# A minibinder against a Knr4/Smi1-like protein

The target is a Knr4/Smi1-like domain-containing protein from Bacilli, possibly just one domain of it.

Target sequence: MLRIFKFNNEDVEKNIKEFKEANKVTLPQQYEEFLKKYNGGNTPKTNFKINGVSSDIRAFFGFGNASKDYNFLFLKENDFLKNHLDKQFLPIATDSFGNIIVIGIGKENNGEIHFFDCEKSLYKHLRDNFEEFIQKVKSKKFVVRSIEERIHDMKESGSNIEIDEDLINLWQSEIDKYSGSKQEKVII

Starting design: MSEVFKKYREAESTAAKLRILRRLPLTEIAKSSGDNGTVVFESDAIYVTATAVDSDTVRLKVTDKEDPSASVEVYIDIDTFDLLFKKQ

A model of the two together, with the target as the first chain:
């Protein structure tokens, strides 16, 4: 079961329409419903093991106010998006290693979920549609902690690492990243 | 400075740095479970020292063997550390 901190977007349907027109594509229905409802999002503590592929998922891409690193606009500005579209795949999510999850947008692969290993430049089939894929994904509950709670946890863990500005900034960026949204189960 | 360390330092993202580490034949050479929860890995060109920061966070320190004063630190979560080191 997939859990997400959705990006939200005031008018994601307009973004989807513009994306389809600009790239001359149609989207698999299950994935388009996911985009309309959530606009992608961050997926901490999320992993899968399917067909010999074991990895995590950090985020699903979105439009508008989606994070810069996970925004379709950013992907469009690089040849990255075009290279996959030319092969009838749309990038939809990324893992901790820069690999991606893609969805088939062509006639023969429509809706298929594949893993793209960025080092091998190779697509590996995972599931036949988006709903089946997200049912196989496992998300743990993720709790955003305050700086004070982090310091407490660190001391309870017996850590001797010095709490410096870099560590405080890391913890603050996590708080900022998840501020204003809640982790929810994906229902499509 | 070693080519591996230079590429690691110059990698623009944590994901790119982790891909570099995943390609290397890293061998665990030291482990301390006492105070810091520290483990050290080694390849021909670098040391990788992983230290538990808290229950969810690991600090990775990569040190160049040719220039031991050169090092780069990043923070990753424990699940990413496990994907990288415990199921090779």
């Amino acid at each position: 079961m997939l859990r997400i901190f959705k990006f939200n977007n005031e008018d994601v349907e307009k973004n989807i329409k513009e994306f389809k027109e600009a790239n001359k594509v149609t989207l698999p229905q299950q994935y388009e419903e996911f985009l309309k409802k959530y606009n992608g999002g961050n997926t901490p503590k999320t992993n899968f093991k399917i067909n010999g592929v074991s990895s995590d998922i950090r985020a699903f891409f979105g439009f508008g106010n989606a994070s810069k690193d996970y925004n379709f606009l950013f992907l469009k500005e690089n040849d990255f998006l075009k290279n996959h579209l030319d092969k009838q795949f749309l990038p939809i999510a990324t893992d901790s290693f820069g690999n991606i999850i893609v969805i088939g947008i062509g006639k023969e692969n429509n809706g298929e979920i594949h893993f793209f290993d960025c080092e091998k430049s190779l697509y590996k089939h995972l599931r036949d549609n988006f709903e089946e894929f997200i049912q196989k994904v496992k998300s743990k509950k993720f709790v955003v902690r305050s700086i004070e709670e982090r310091i407490h946890d660190m001391k309870e863990s017996g850590s001797n690492i010095e709490i410096d500005e870099d560590l405080i900034n890391l913890w603050q960026s996590e708080i900022d990243k998840y501020s204003g949204s809640k982790q929810e189960k994906v229902i499509i | 400075m070693s080519e591996v360390f230079k590429k690691y330092r110059e990698a623009e993202s944590t994901a790119a740095k982790l891909r570099i580490l995943r390609r290397l034949p890293l061998t665990e050479i030291a482990k301390s479970s006492g105070d810091n929860g520290t483990v050290v890995f080694e390849s021909d060109a670098i040391y990788v020292t992983a230290t538990a920061v808290d229950s969810d966070t690991v600090r990775l320190k990569v040190t160049d063997k040719e220039d031991p004063s050169a090092s780069v630190e990043v923070y990753i979560d424990i699940d990413t550390f496990d994907l990288l080191f415990k199921k090779q």

The 88-residue binder sits with helices 2 and 3 around target F97, while strands 3 and 5 cover target I161 and L167. Binder D54, D56, D77 and D79 pair with target arginines and a lysine. Every structure and outcome here is a model's prediction, with nothing measured at the bench.

Each mutant carries swaps in the binder and is compared with the incumbent, the best design so far.

## The strands and helices

The first mutant combines V39I, S55D and D77L, and its predicted affinity decreases. Binder S55 hydrogen-bonds to target D153; aspartate loses that link and may be repelled by the like charge. Leucine at 77 gives up the salt bridge to target R58, while position 39 makes no lasting contact either way. Both polar losses are plausible causes.

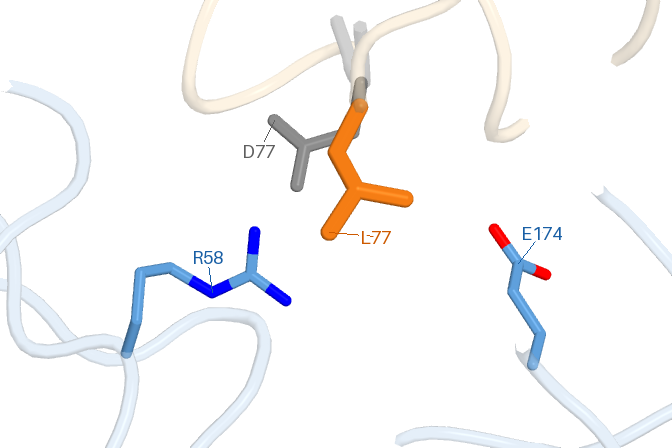
D77L with target R58 and E174, showing the old side chain in gray, the new one in orange and target residues in blue. Throughout, dashed lines are the polar contacts of just the one model drawn; a bond that most other predictions lack is treated as absent in the text.

With A15D, D35L and L84I, the design is less likely to bind, by the model. Binder position 15 shifts from target F97 to S96, perhaps because a carboxylate suits an aromatic surface poorly. Binder L35 settles against target G158, and isoleucine at 84 keeps the F97 contact.

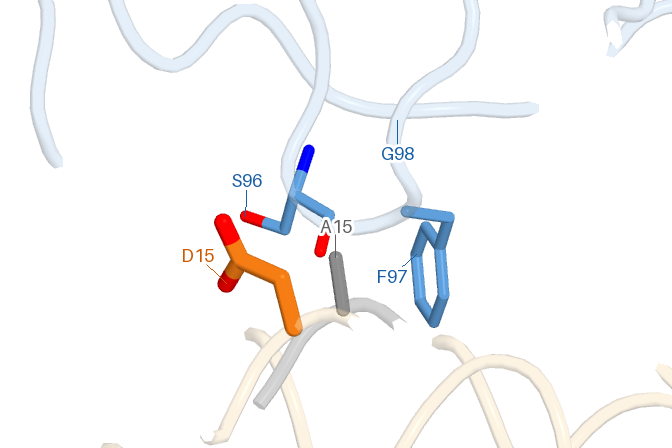
A15D with target S96, F97 and G98.

Predicted affinity falls sharply for R22V, Y75F and T80Y. The model cannot place this mutant with confidence, so explanations are guesses. Valine shortens a side chain that lay on target F97, phenylalanine removes a hydroxyl near target L167 and L170, and tyrosine adds bulk where threonine hydrogen-bonded to target R58 and S96.

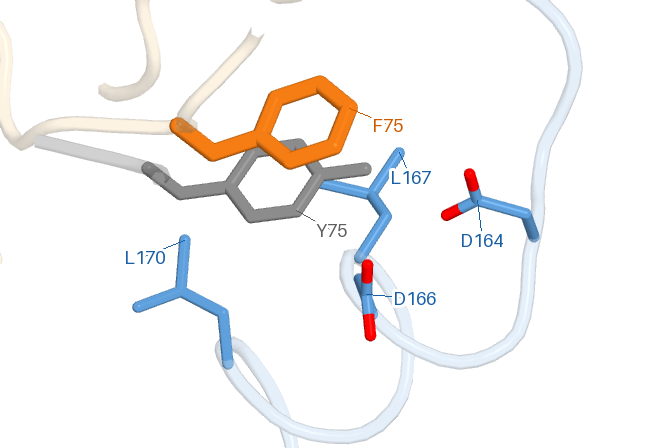
Y75F with target D164, D166, L167 and L170.

Next come V53M, D54Q and T80W, which leave the design far less likely to bind, by the model. Again the pose is uncertain. Glutamine cannot reproduce the salt bridge from binder D54 to target R150, and methionine lengthens a side chain that fitted against target I161 and L167. A second large aromatic at 80 suggests crowding, though neither is tested alone.

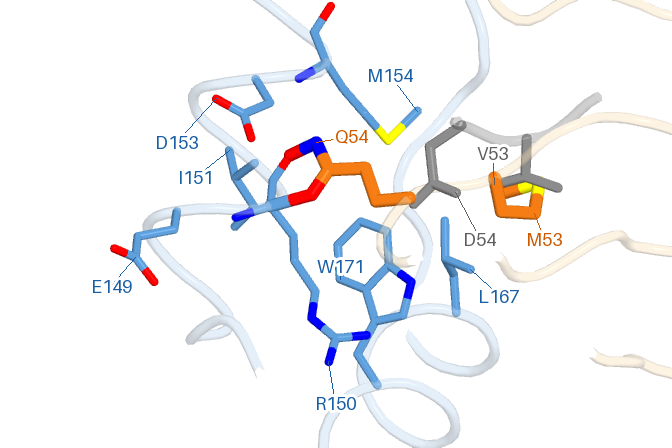
D54Q and V53M with target R150, D153, M154 and L167.

## The loop at position 36 and its neighbors

For K7R, R23N and N36R, predicted affinity increases. Binder R36 rests on target G158, where asparagine only grazed the same loop. Binder N23 stays against target E119 without the former salt bridge, and R7 just reaches that glutamate. Elsewhere, binder R22 gains a hydrogen bond to the backbone of target S54, and binder D54 gains a salt bridge to target R145. The benefit may be indirect, and no single swap can claim it. All three carry forward in the new incumbent.

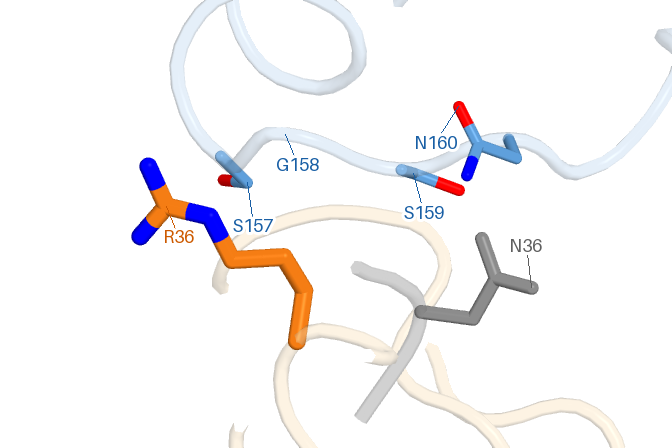
N36R with target S157, G158, S159 and N160.

The mutant with R36M, A52L and D54S is less likely to bind, by the model. Serine at 54 loses the salt bridges to target R145 and R150, probably a costly change on this basic patch. Leucine at 52 loses alanine's hydrogen bond to target S159, which involved the backbone, while binder M36 lies on target S157 and S159.

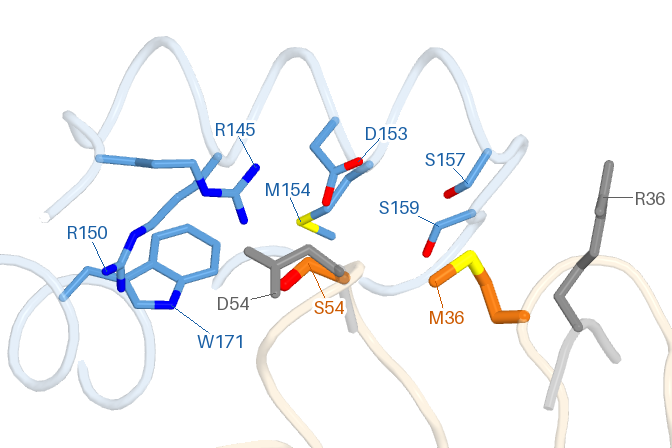
D54S and R36M with target R145, R150, S157 and S159.

R22M, R36K and L84I leave predicted affinity about level, so the incumbent stays. Binder M22 and I84 both still cover target F97, although the hydrogen bond to target S54 goes and binder K36 has no stable partner. Nonpolar contact seems sufficient at 22. Tolerance of L84I here also points toward A15D or D35L for the earlier decline.

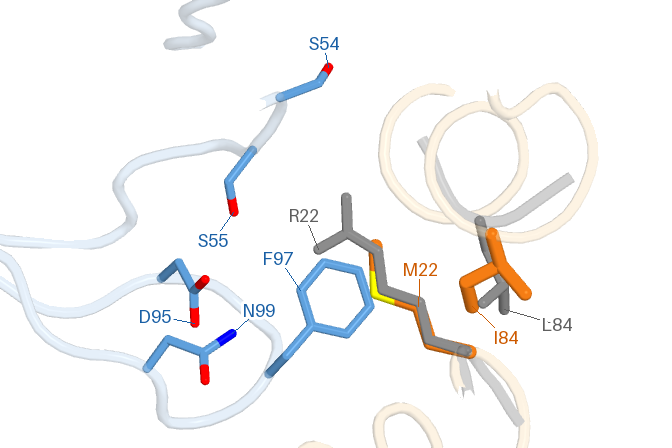
R22M and L84I with target S54 and F97.

A large drop in predicted affinity follows R36L, V53W and S55H. Tryptophan at 53 keeps target I161 and L167 but trades M154 for W171, and histidine at 55 loses the hydrogen bonding to target D153. Binder L36 moves onto target S159 and I161. The bulky indole may displace the strand's edge despite being hydrophobic.

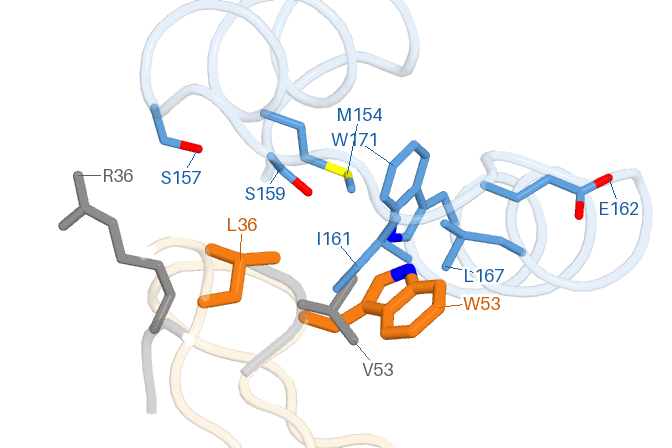
V53W and R36L with target M154, S159, I161, L167 and W171.

## Around target F97 and L167

L18F, R19A and Y75A make binding much less likely, by the model. Binder F18 stays on target F97, but alanine at 19 loses arginine's hydrogen bond to the F97 backbone and its salt bridge to target E119. Binder Y75, which hydrogen-bonds to target D164 and covers D166, L167 and L170, shrinks to a methyl touching only L170. The two truncations are the likelier causes.

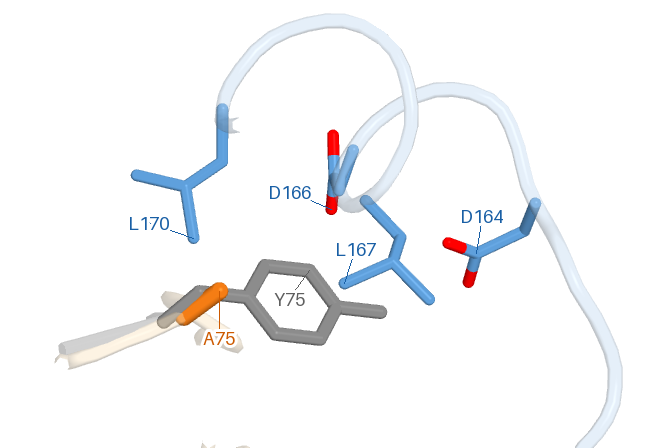
Y75A with target D164, D166, L167 and L170.

With D35K, D77E and T80V, predicted affinity rises. The longer glutamate at 77 retains the salt bridge to target R58, though it approaches the like charge of target E174. Valine, nearly threonine's shape, replaces a hydrogen bond to target S96 with packing. Binder K35 only brushes target S157, and binder S55 adds a hydrogen bond to target R145. The contacts do not single out a cause. This mutant becomes the incumbent, with all three swaps.

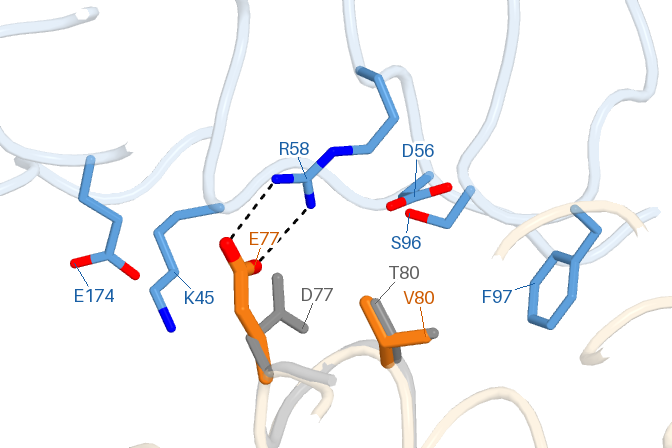
T80V and D77E with target R58, S96 and E174.

The model finds the A15P, R59K and Q88N mutant about as likely to bind as the incumbent, which remains. Proline at 15 touches target S96 and F97, consistent with a small nonpolar residue suiting this spot. Binder K59 loosens its hold on target I161, and N88 loses a faint contact with target K49, at no evident net cost.

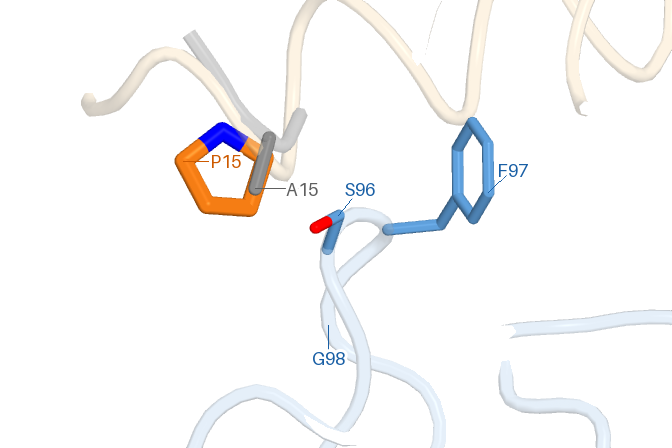
A15P with target S96, F97 and G98.

R19K, S55I and L84F lower predicted affinity steeply, and the model finds no reliable pose. Lysine keeps the charge at 19 but lacks the guanidinium that can reach the backbone of target F97. Isoleucine puts a nonpolar branch where serine met target R145 and D153, and phenylalanine at 84 may crowd F97. Any of these could contribute.

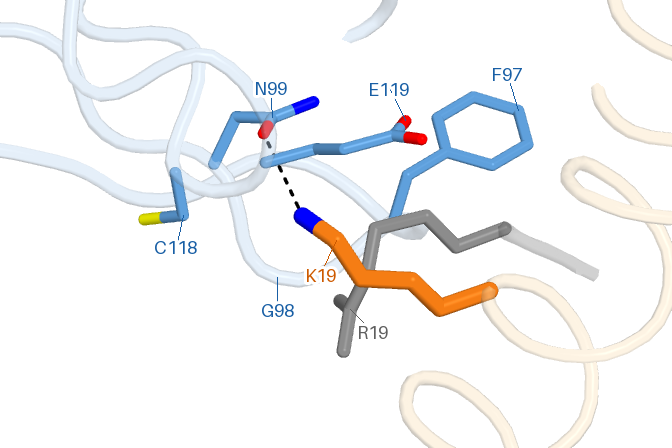
R19K with target F97, G98 and E119.

After V53I, Y75N and E77M, the design is far less likely to bind, by the model. Isoleucine keeps valine's partners, target M154, I161 and L167, so the other swaps look more suspect. Asparagine at 75 leaves target D164, D166 and L167 for L170 alone, and methionine at 77 abandons the salt bridge to target R58.

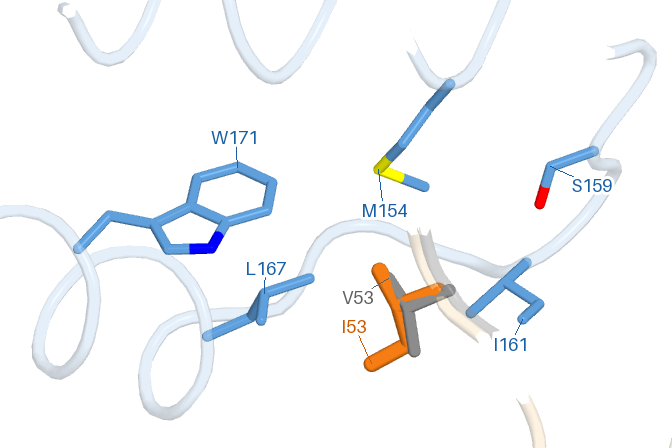
V53I with target M154, I161 and L167.

## The face along target R145 to L170

Predicted affinity is essentially unchanged by N23R, A30E and R36G, and the incumbent stands. Binder R23 restores the salt bridge to target E119, while E30 stays out of contact. Glycine at 36 forms a hydrogen bond with target S157, backbone to backbone, but binder D54 and S55 lose their links to target R145. Gains and losses may cancel, and arginine at 36 appears dispensable.

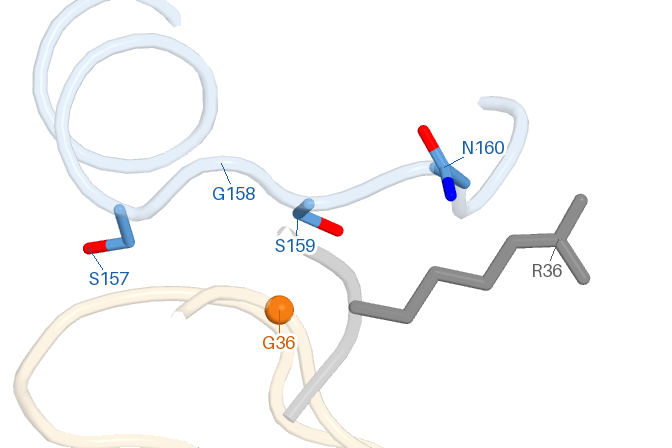
R36G with target S157, G158, S159 and N160.

The combination of R36L, D54S and S55E decreases predicted affinity greatly. Binder S54 still touches target R150 but cannot form the salt bridges to R145 and R150. Glutamate at 55 puts negative charge beside target D153, where serine offered hydrogen bonding. Binder L36 packs against target D153 and S157, apparently too little to offset the poorer charge match.

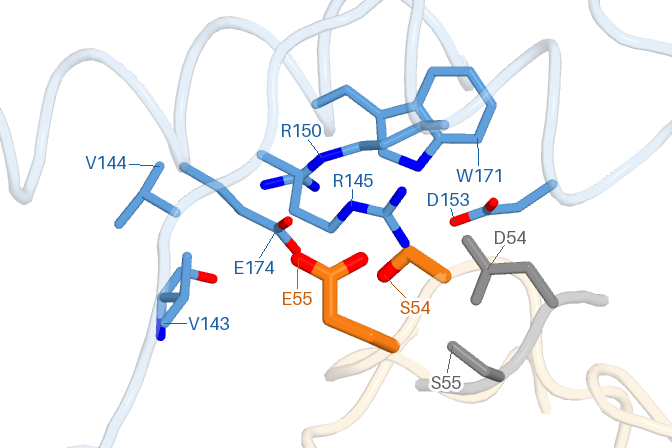
D54S and S55E with target R145, R150 and D153.

T51F, S55Q and Q88S produce no real shift in predicted affinity, so none is kept. Binder F51 lies on target I161 as threonine did, and S88 still skims target K49. Glutamine at 55 loses the hydrogen bonds to target R145 and D153, while binder D56 gains a salt bridge to R145. Serine's bonds therefore seem replaceable, and earlier declines may reflect the particular substitutes or their companion swaps.

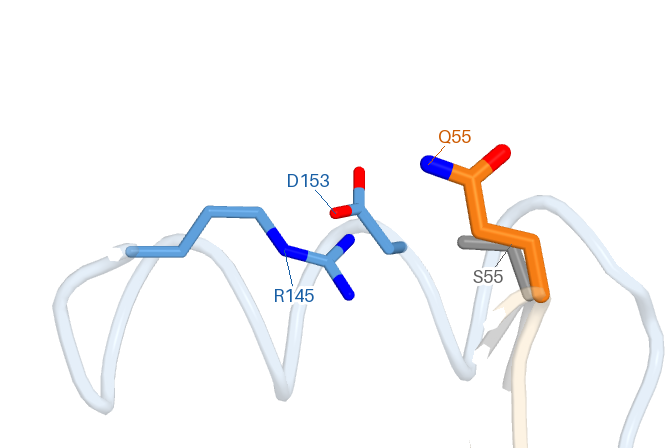
S55Q with target R145 and D153.

With R19L, R36H and Y75I, binding is less likely, by the model. Leucine at 19 touches target F97 but cannot hydrogen-bond to its backbone. Isoleucine at 75 covers target D166, L167 and L170 but loses the hydrogen bond to D164, and binder H36 only grazes target S157. Retained packing may explain why the decline is milder than with alanines at 19 and 75.

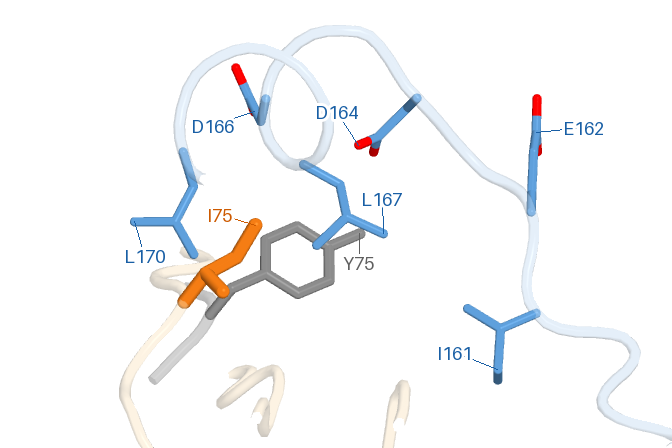
Y75I with target D164, D166, L167 and L170.

## The complex as a whole

The best design carries K7R, R23N, D35K, N36R, D77E and T80V. By the model, it is far more likely to bind than the starting design, and its interface is placed with confidence.

Final design: MSEVFKRYREAESTAAKLRILRNLPLTEIAKSSGKRGTVVFESDAIYVTATAVDSDTVRLKVTDKEDPSASVEVYIEIDVFDLLFKKQ

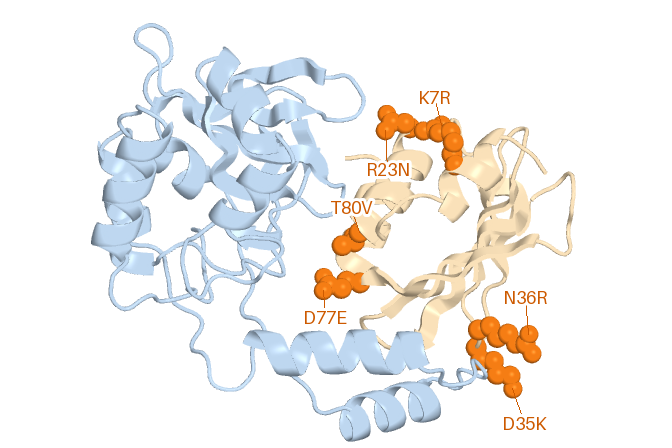
The final complex, with the target in pale blue, the binder in pale orange and side chains that differ from the start as orange spheres.

## What this target wants

Because swaps come in groups, these preferences are inferences. The predictions favor nonpolar cover for target F97 from binder positions 15, 18, 22, 83 and 84, with R19 hydrogen-bonding to its backbone. On the other hydrophobic patch, they favor compact V53 against target M154, I161 and L167, and Y75, whose ring covers L167 while its hydroxyl can reach target D164.

They also favor acidic binder residues facing the target's basic ones: D54 for R145 and R150, aspartate or glutamate at 77 for R58, and D56 and D79 for K45. Position 55 suits a neutral polar residue, serine or glutamine, and position 80 a small branched one, valine or threonine. Positions 23, 36, 51 and 88 appear more permissive.

The predictions argue against bulky side chains at 53 and 80, acids at 55 beside target D153, removing the charge at 54 or 77, and replacing R19 or Y75.